A histidine flanked by basic and hydrophobic side chains sits on a helix in the binding site of the target, an RNA polymerase sigma-70 domain-containing protein from Bacillota. All structures here are models, and the effects on binding are computed estimates that no experiment has checked.

Target sequence: MFFANFLDLLSHAVYLLLHVTGAGSFPRALGAQAERQALSEMAAGSAAARQRLIEHNLRLVAHIVKKYYVSGSDQEDLVSIGTIGLIKAVDTFDAGKGIRLSSYASKCIENAMLTRERYGG

Starting minibinder, 94 residues: MTLRELLEEYGFSEEEIEAVIRAAIEGEDPSEFWDVVLDFTFSGAVDLNDPAELEFINISQYLVDVIEEAREAGKSPEEILEALDAYVDRWANR

Co-folded model of the target and the binder:
């Protein structure tokens, strides 16, 4: 499936961060201008811009997912759920004045994690 | 308002503040600063329903831009910190 391959690639990237200390191996955070440009291109239908927004925010998933690690938890599942939260954030983000994607995405990722915690717990 | 004062308001310990500042002025990559900030933020009891917490995350991403621009211009560690303090002060007076 189209989503399964893309999610697997993104989840693998986040997984690497979690097993290699530090998020320095992820794509760099987008600057404000690059983020605005990518959002504009995605609104015009660019799949490449959508992928860029997702990839350049994967470090955020890594930081939030670590908060939910517990002994015995399935780390691959947590990474996948967090990545889905990021994708939803990118797809639904409505940029306001001065609001960056990471602020909205943090909320979306944590909501996805909390929903998983209810099912898993 | 300085960067240090902002971090104090958001509950960072002295050791955490020193680590953030070191990453900002001595790190190899401006994303290092953001990783340190995010790690301390999410290791604590952050409440993402609190607009202040979301605003802090928002500001932290803009601070990465400040660091990147200063490093590309060849600024010294002291000048980088000065630029960060100036941005925080501008934000505090908006």
């Amino acid at each position: 499936m189209f989503f399964a391959n893309f999610l697997d690639l993104l989840s693998h990237a986040v997984y690497l961060l979690l097993h290699v200390t530090g998020a320095g191996s992820f794509p760099r955070a987008l600057g404000a201008q690059a983020e605005r440009q990518a959002l504009s291109e995605m609104a015009a239908g660019s799949a490449a811009a959508r992928q860029r927004l997702i990839e350049h925010n994967l470090r955020l998933v890594a930081h939030i997912v670590k908060k939910y690690y517990v002994s015995g938890s399935d780390q691959e599942d947590l990474v996948s759920i967090g990545t889905i939260g990021l994708i939803k954030a990118v797809d639904t983000f409505d940029a306001g004045k001065g609001i960056r994607l990471s602020s909205y995405a943090s909320k979306c990722i944590e909501n996805a994690m909390l929903t998983r915690e209810r099912y898993g717990g | 308002m300085t960067l240090r004062e902002l971090l104090e308001e958001y509950g960072f310990s002295e050791e955490e503040i020193e680590a953030v500042i070191r990453a900002a002025i001595e790190g190899e990559d401006p994303s290092e600063f953001w990783d340190v900030v995010l790690d301390f933020t999410f290791s604590g009891a952050v409440d993402l329903n609190d607009p202040a917490e979301l605003e802090f995350i928002n500001i932290s991403q803009y601070l990465v831009d400040v660091i990147e621009e200063a490093r590309e211009a060849g600024k010294s560690p002291e000048e980088i910190l000065e630029a960060l303090d100036a941005y925080v002060d501008r934000w505090a007076n908006r």

That histidine is target H63, and binder helix 3 lies against it and its neighbors R59, L60, I64 and K66. Binder helix 4 meets the target loops around A32 and R100. Each trial is compared with the baseline, the best design so far, and substitutions always refer to the binder.

Trial 1, D35A/F42L/L48Y/N58L, is predicted to be strongly deleterious. In the baseline, D35 pairs with target R59, F42 rests on target I64, L48 lies against target S106 and E110, and N58 hydrogen-bonds to the target backbone. The variant has no reliable binding pose. Lost polar contacts are a plausible cause, but no single substitution can be blamed.

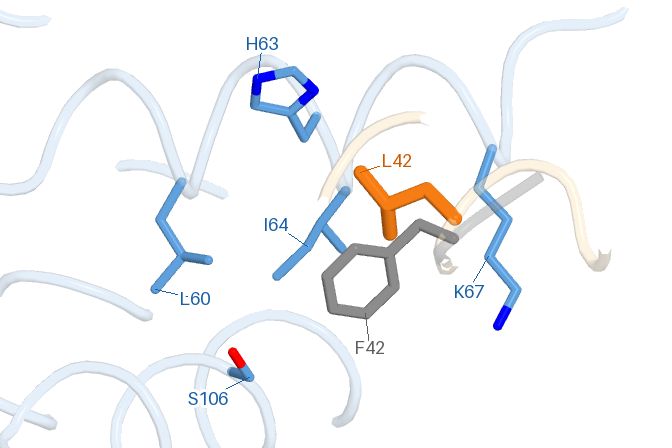
F42L overlaid on the earlier pose near target L60, H63 and I64, with the old side chain gray, the new one orange and target residues blue. Dashes in these pictures mark polar contacts in a single prediction; the discussion ignores those that don't recur across predictions.

Trial 2, I17V/N49Q/Q61K/Y62W, is predicted to destabilize the complex greatly. I17 has no steady contact, whereas N49, Q61 and Y62 hydrogen-bond to target K107, S102 and the G98 backbone, respectively. A lysine at 61 may be repelled by target R100, though the variant cannot be placed well enough to tell.

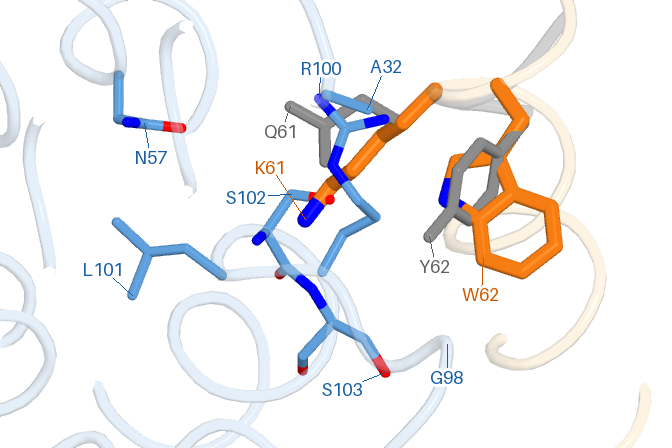
Q61K and Y62W overlaid on the earlier pose near target A32, G98, R100 and S102.

In trial 3, Q61M is predicted to be deleterious. Methionine still lies against target R100 and touches S102, but cannot replace the glutamine's hydrogen bond to that serine. Binder I57 also loses target S102, while binder L54 gains target K107. Packing alone appears to be a poor exchange for the amide.

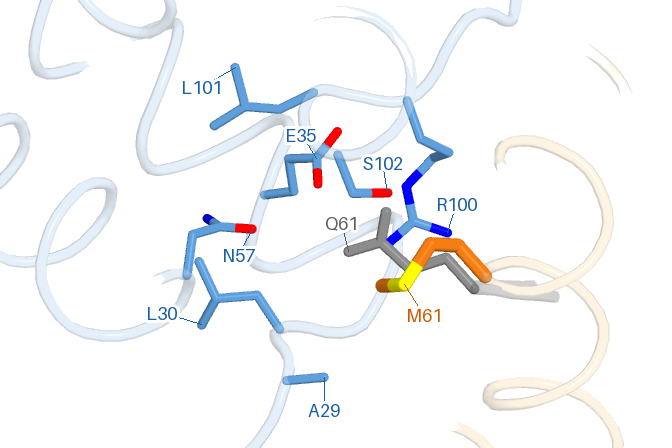
Q61M with target E35, R100 and S102.

Trial 4, L48I, is predicted to destabilize the complex. This loop leucine touches target S106 and E110; isoleucine keeps only E110, although binder N58 picks up target S103. Branching closer to the backbone may keep the side chain from fitting against the target helix.

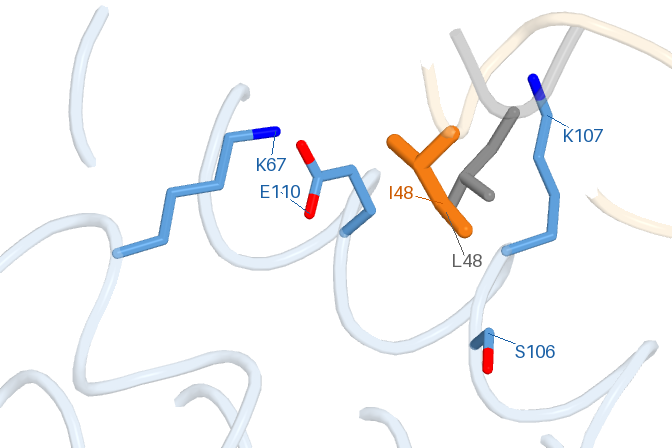
L48I with target S106, K107 and E110.

Trial 5 makes D35A alone, which is predicted to be strongly deleterious. The helix 3 aspartate forms a salt bridge with target R59 and both touches and hydrogen-bonds to target H63. Alanine offers neither charge nor a hydrogen-bonding side chain, and no dependable pose remains. This substitution could be enough to account for trial 1.

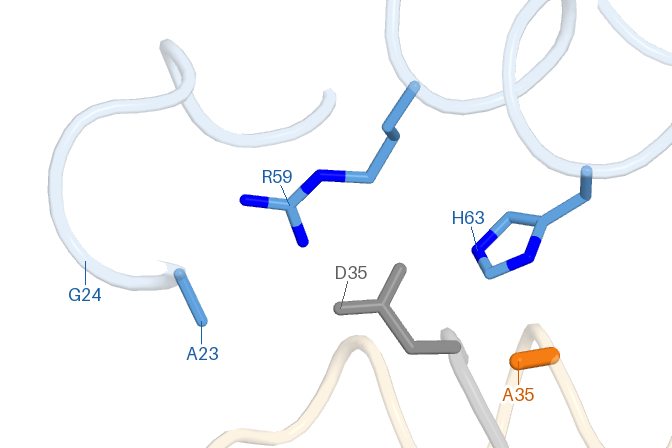
D35A with target R59 and H63.

For trial 6, V46E/L48Q/N58L/Q61G, the prediction is a large destabilization. V46 only grazes target K67, but L48 packs against the target, and the helix 4 amides N58 and Q61 hydrogen-bond along target G98 to S102. The variant's placement is uncertain, so the cost of removing those amides cannot be separated from that of a more polar loop.

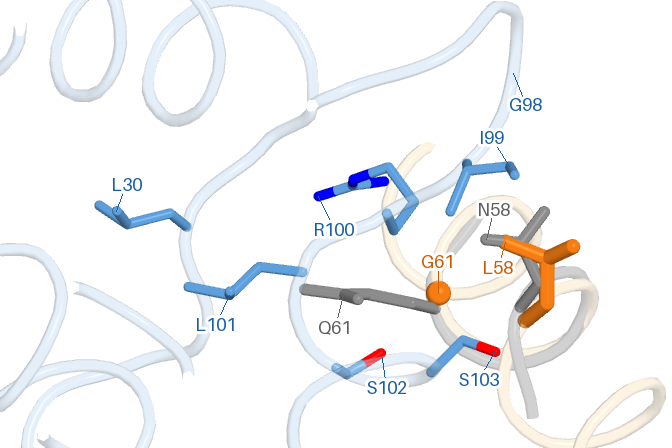
N58L and Q61G overlaid on the earlier pose near target G98, R100 and S102.

Y62I, in trial 7, is predicted to be deleterious. The helix 4 tyrosine lies against target A32 and R100 and hydrogen-bonds to the G98 backbone, whereas isoleucine scarcely reaches R100. Binder N58 also loses its bond to G98, though binder D65 gains packing against A32. The position seems to need more reach, a hydrogen-bond donor, or both.

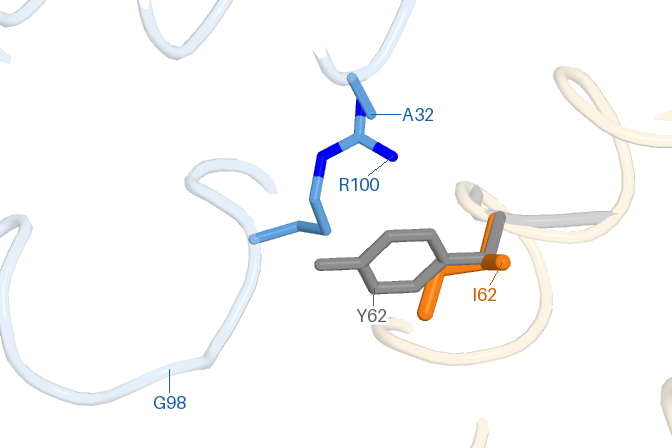
Y62I with target A32, G98 and R100.

Trial 8, D29L, is predicted to destabilize the complex severely. D29, in the loop before helix 3, forms a salt bridge with target R28. Leucine puts a hydrophobic group where the arginine had a countercharge, which may be why the variant finds no convincing pose.

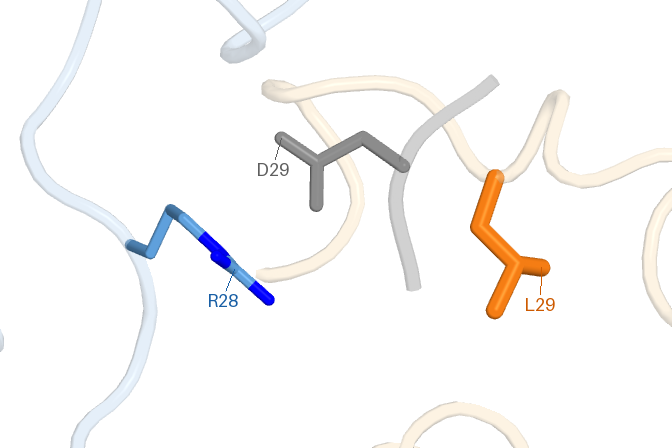
D29L overlaid on the earlier pose beside target R28.

Trial 9 combines P30D/V46E/I57Q/Q61D and is predicted to be highly deleterious. P30 and V46 make only glancing contact, while I57 and Q61 both engage target S102. No trustworthy pose shows what the replacements do, but adding acids is evidently not enough to suit this basic surface.

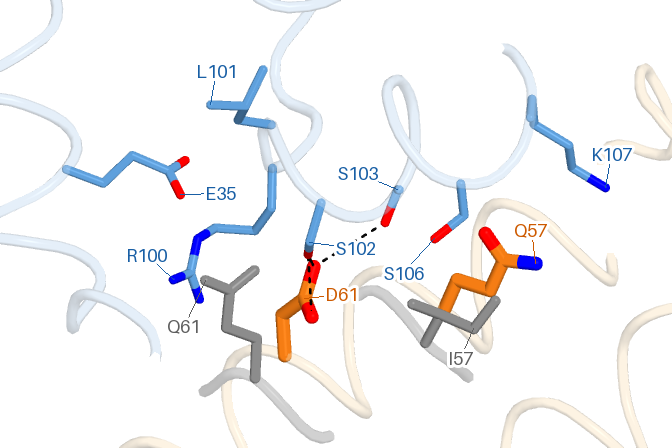
Q61D and I57Q with target R100, S102 and S103.

Trial 10 makes Y62W alone, which is predicted to be beneficial. Tryptophan keeps the tyrosine's contacts with target A32 and R100 and its hydrogen bond to the G98 backbone, and now packs against G98 too. Binder V46 and D65 gain packing against target K67 and A32, respectively, while binder N58 loses its packing against R100. Together with Y62I, this suggests that a broad ring bearing a donor suits these target loops. Y62W, whose benefit is hidden in trial 2, enters the baseline.

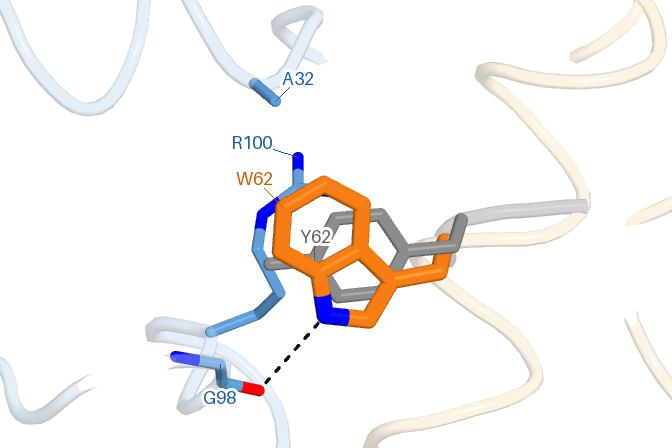
Y62W with target A32, G98 and R100.

In trial 11, D29S is predicted to be deleterious. The salt bridge to target R28 goes, serine makes no lasting contact in its place, and binder W34 loses target R59. Since both serine and leucine fare worse than aspartate, the missing charge is the likely common cause.

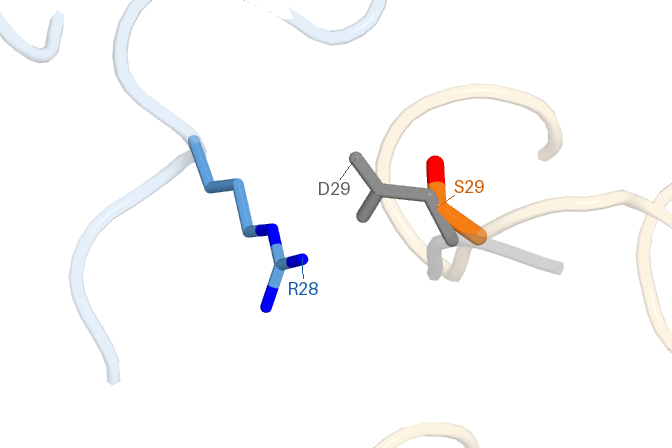
D29S beside target R28.

Trial 12, D39P/N49M/L54V/E68D, is predicted to destabilize the complex greatly. In the baseline, D39 and E68 form salt bridges with target K66 and R28, respectively, and N49 and L54 meet target K107. Proline removes a charge and may distort helix 3, but without a reliable pose the contributions remain unresolved.

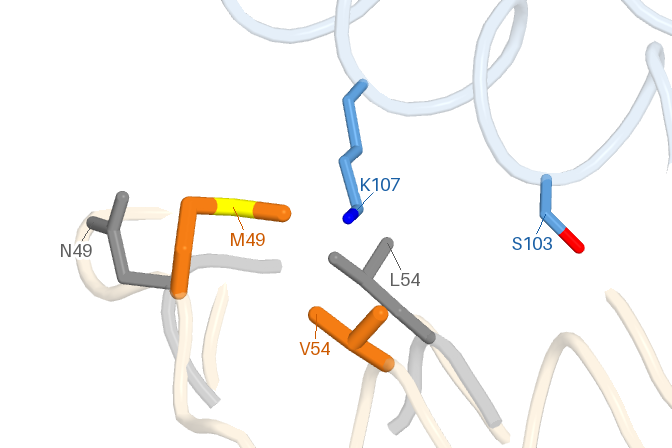
N49M and L54V with target S103 and K107.

F42M, in trial 13, is predicted to be deleterious. Methionine touches target H63, I64 and K67, just as phenylalanine does in the current baseline, so its own contacts do not explain the result. The cost may lie in the following binder loop: L48 gains contacts with target I64 and E110, but L48 and N49 lose their hydrogen bonds to target K107, and binder D47 approaches the like-charged E110.

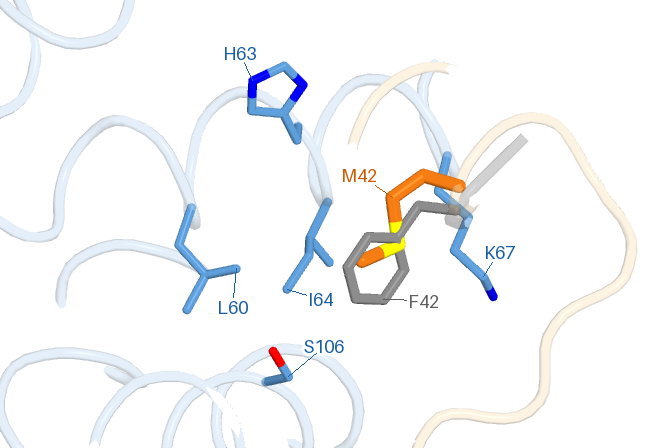
F42M with target H63, I64 and K67.

Trial 14, D35P, is predicted to be strongly deleterious. Like alanine, proline removes the carboxylate that engages target R59 and H63, and the binder again has no clear placement. Helix strain may contribute, but D35A suggests that losing the aspartate is sufficient.

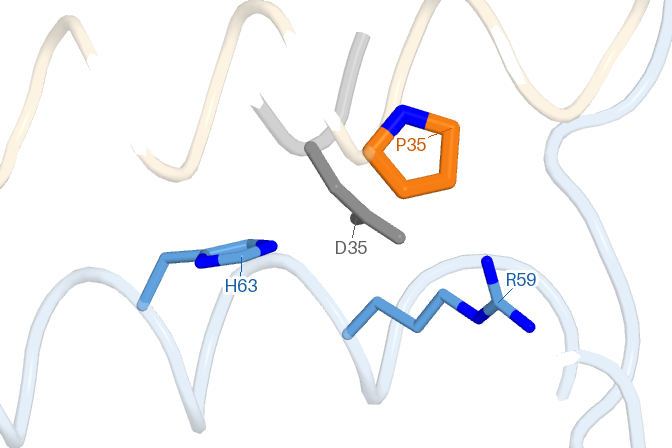
D35P with target R59 and H63.

Trial 15, D29S/S31D/F42L/L84M, is predicted to stabilize the complex. S29 gives up the salt bridge to target R28, but D31 lies against that arginine, keeps the hydrogen bond to the target A29 backbone and forms a salt bridge with target R59. L42 retains target H63 and I64 and exchanges K67 for L60 and S106. Position 84 has no steady target contact before or after.

Nearby, binder S43 gains hydrogen bonding to target H63 and binder L38 reaches target R59, while binder W34, V46 and L48 lose contacts with target A29, K67 and K107, respectively. Moving the acid from 29 to 31 may offset the cost of D29S, and leucine may fit the hydrophobic patch better, but neither effect is isolated. All four substitutions enter the baseline.

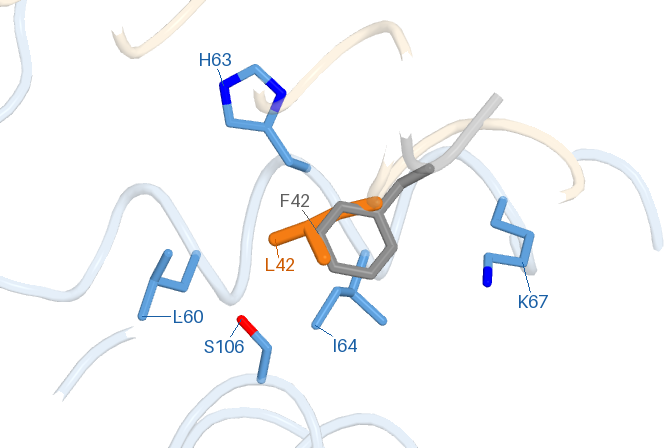
F42L with target L60, H63, I64 and S106.

Trial 16, D31N/W34Y/L54A/Q61E, is predicted to be highly deleterious. D31N removes the charge paired with target R59, W34Y shrinks the ring lying against target R59 and S102, and L54A trims the side chain touching target K107. Q61E puts an acid where glutamine hydrogen-bonds to target E35, which could cause repulsion. With no dependable pose, any of these may contribute.

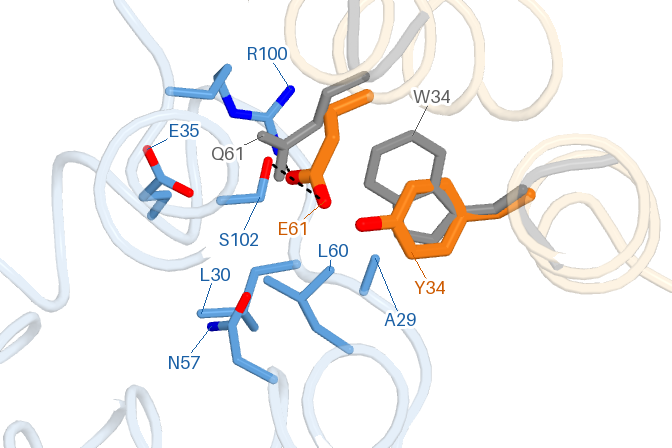
Q61E and W34Y with target E35, R100 and S102.

The best design overall comes from trial 15. It carries D29S/S31D/F42L/Y62W/L84M and is predicted to form a much more stable complex than the starting design.

Final sequence: MTLRELLEEYGFSEEEIEAVIRAAIEGESPDEFWDVVLDFTLSGAVDLNDPAELEFINISQWLVDVIEEAREAGKSPEEILEAMDAYVDRWANR

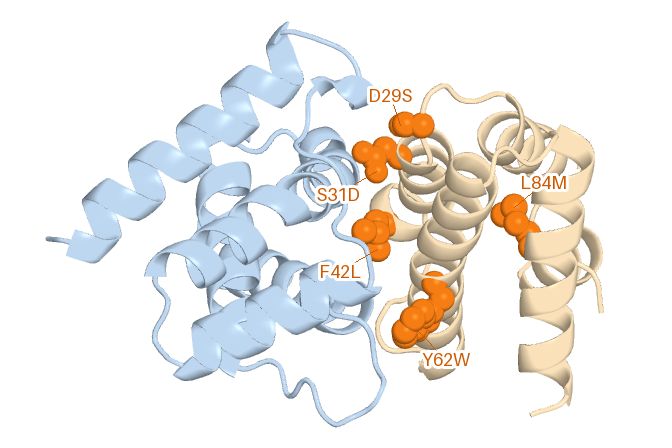
The whole final complex, with the target pale blue, the binder pale orange and side chains that differ from the start as orange spheres.

The predictions favor a binder whose helix 3 places acids precisely against the target's basic residues. The clearest case is D35, facing target R59 and H63. An acid near target R28 also appears useful, either at 29 or, as in the final design, at 31, where it pairs with R59. Binder W34, L38 and L42 supply the neighboring packing and D39 pairs with target K66, although these are not individually shown to be optimal. In the following loop, leucine at 48 is preferred to isoleucine against target S106 and E110.

On helix 4, the models favor a hydrogen-bonding glutamine at 61 and a large aromatic donor at 62, with tryptophan the best of those tried. Binder N58 and D65 complete the contacts around target R100. The predictions argue against alanine or proline at 35, methionine at 42 or 61, isoleucine at 62, and removing the acid at 29 without supplying another nearby.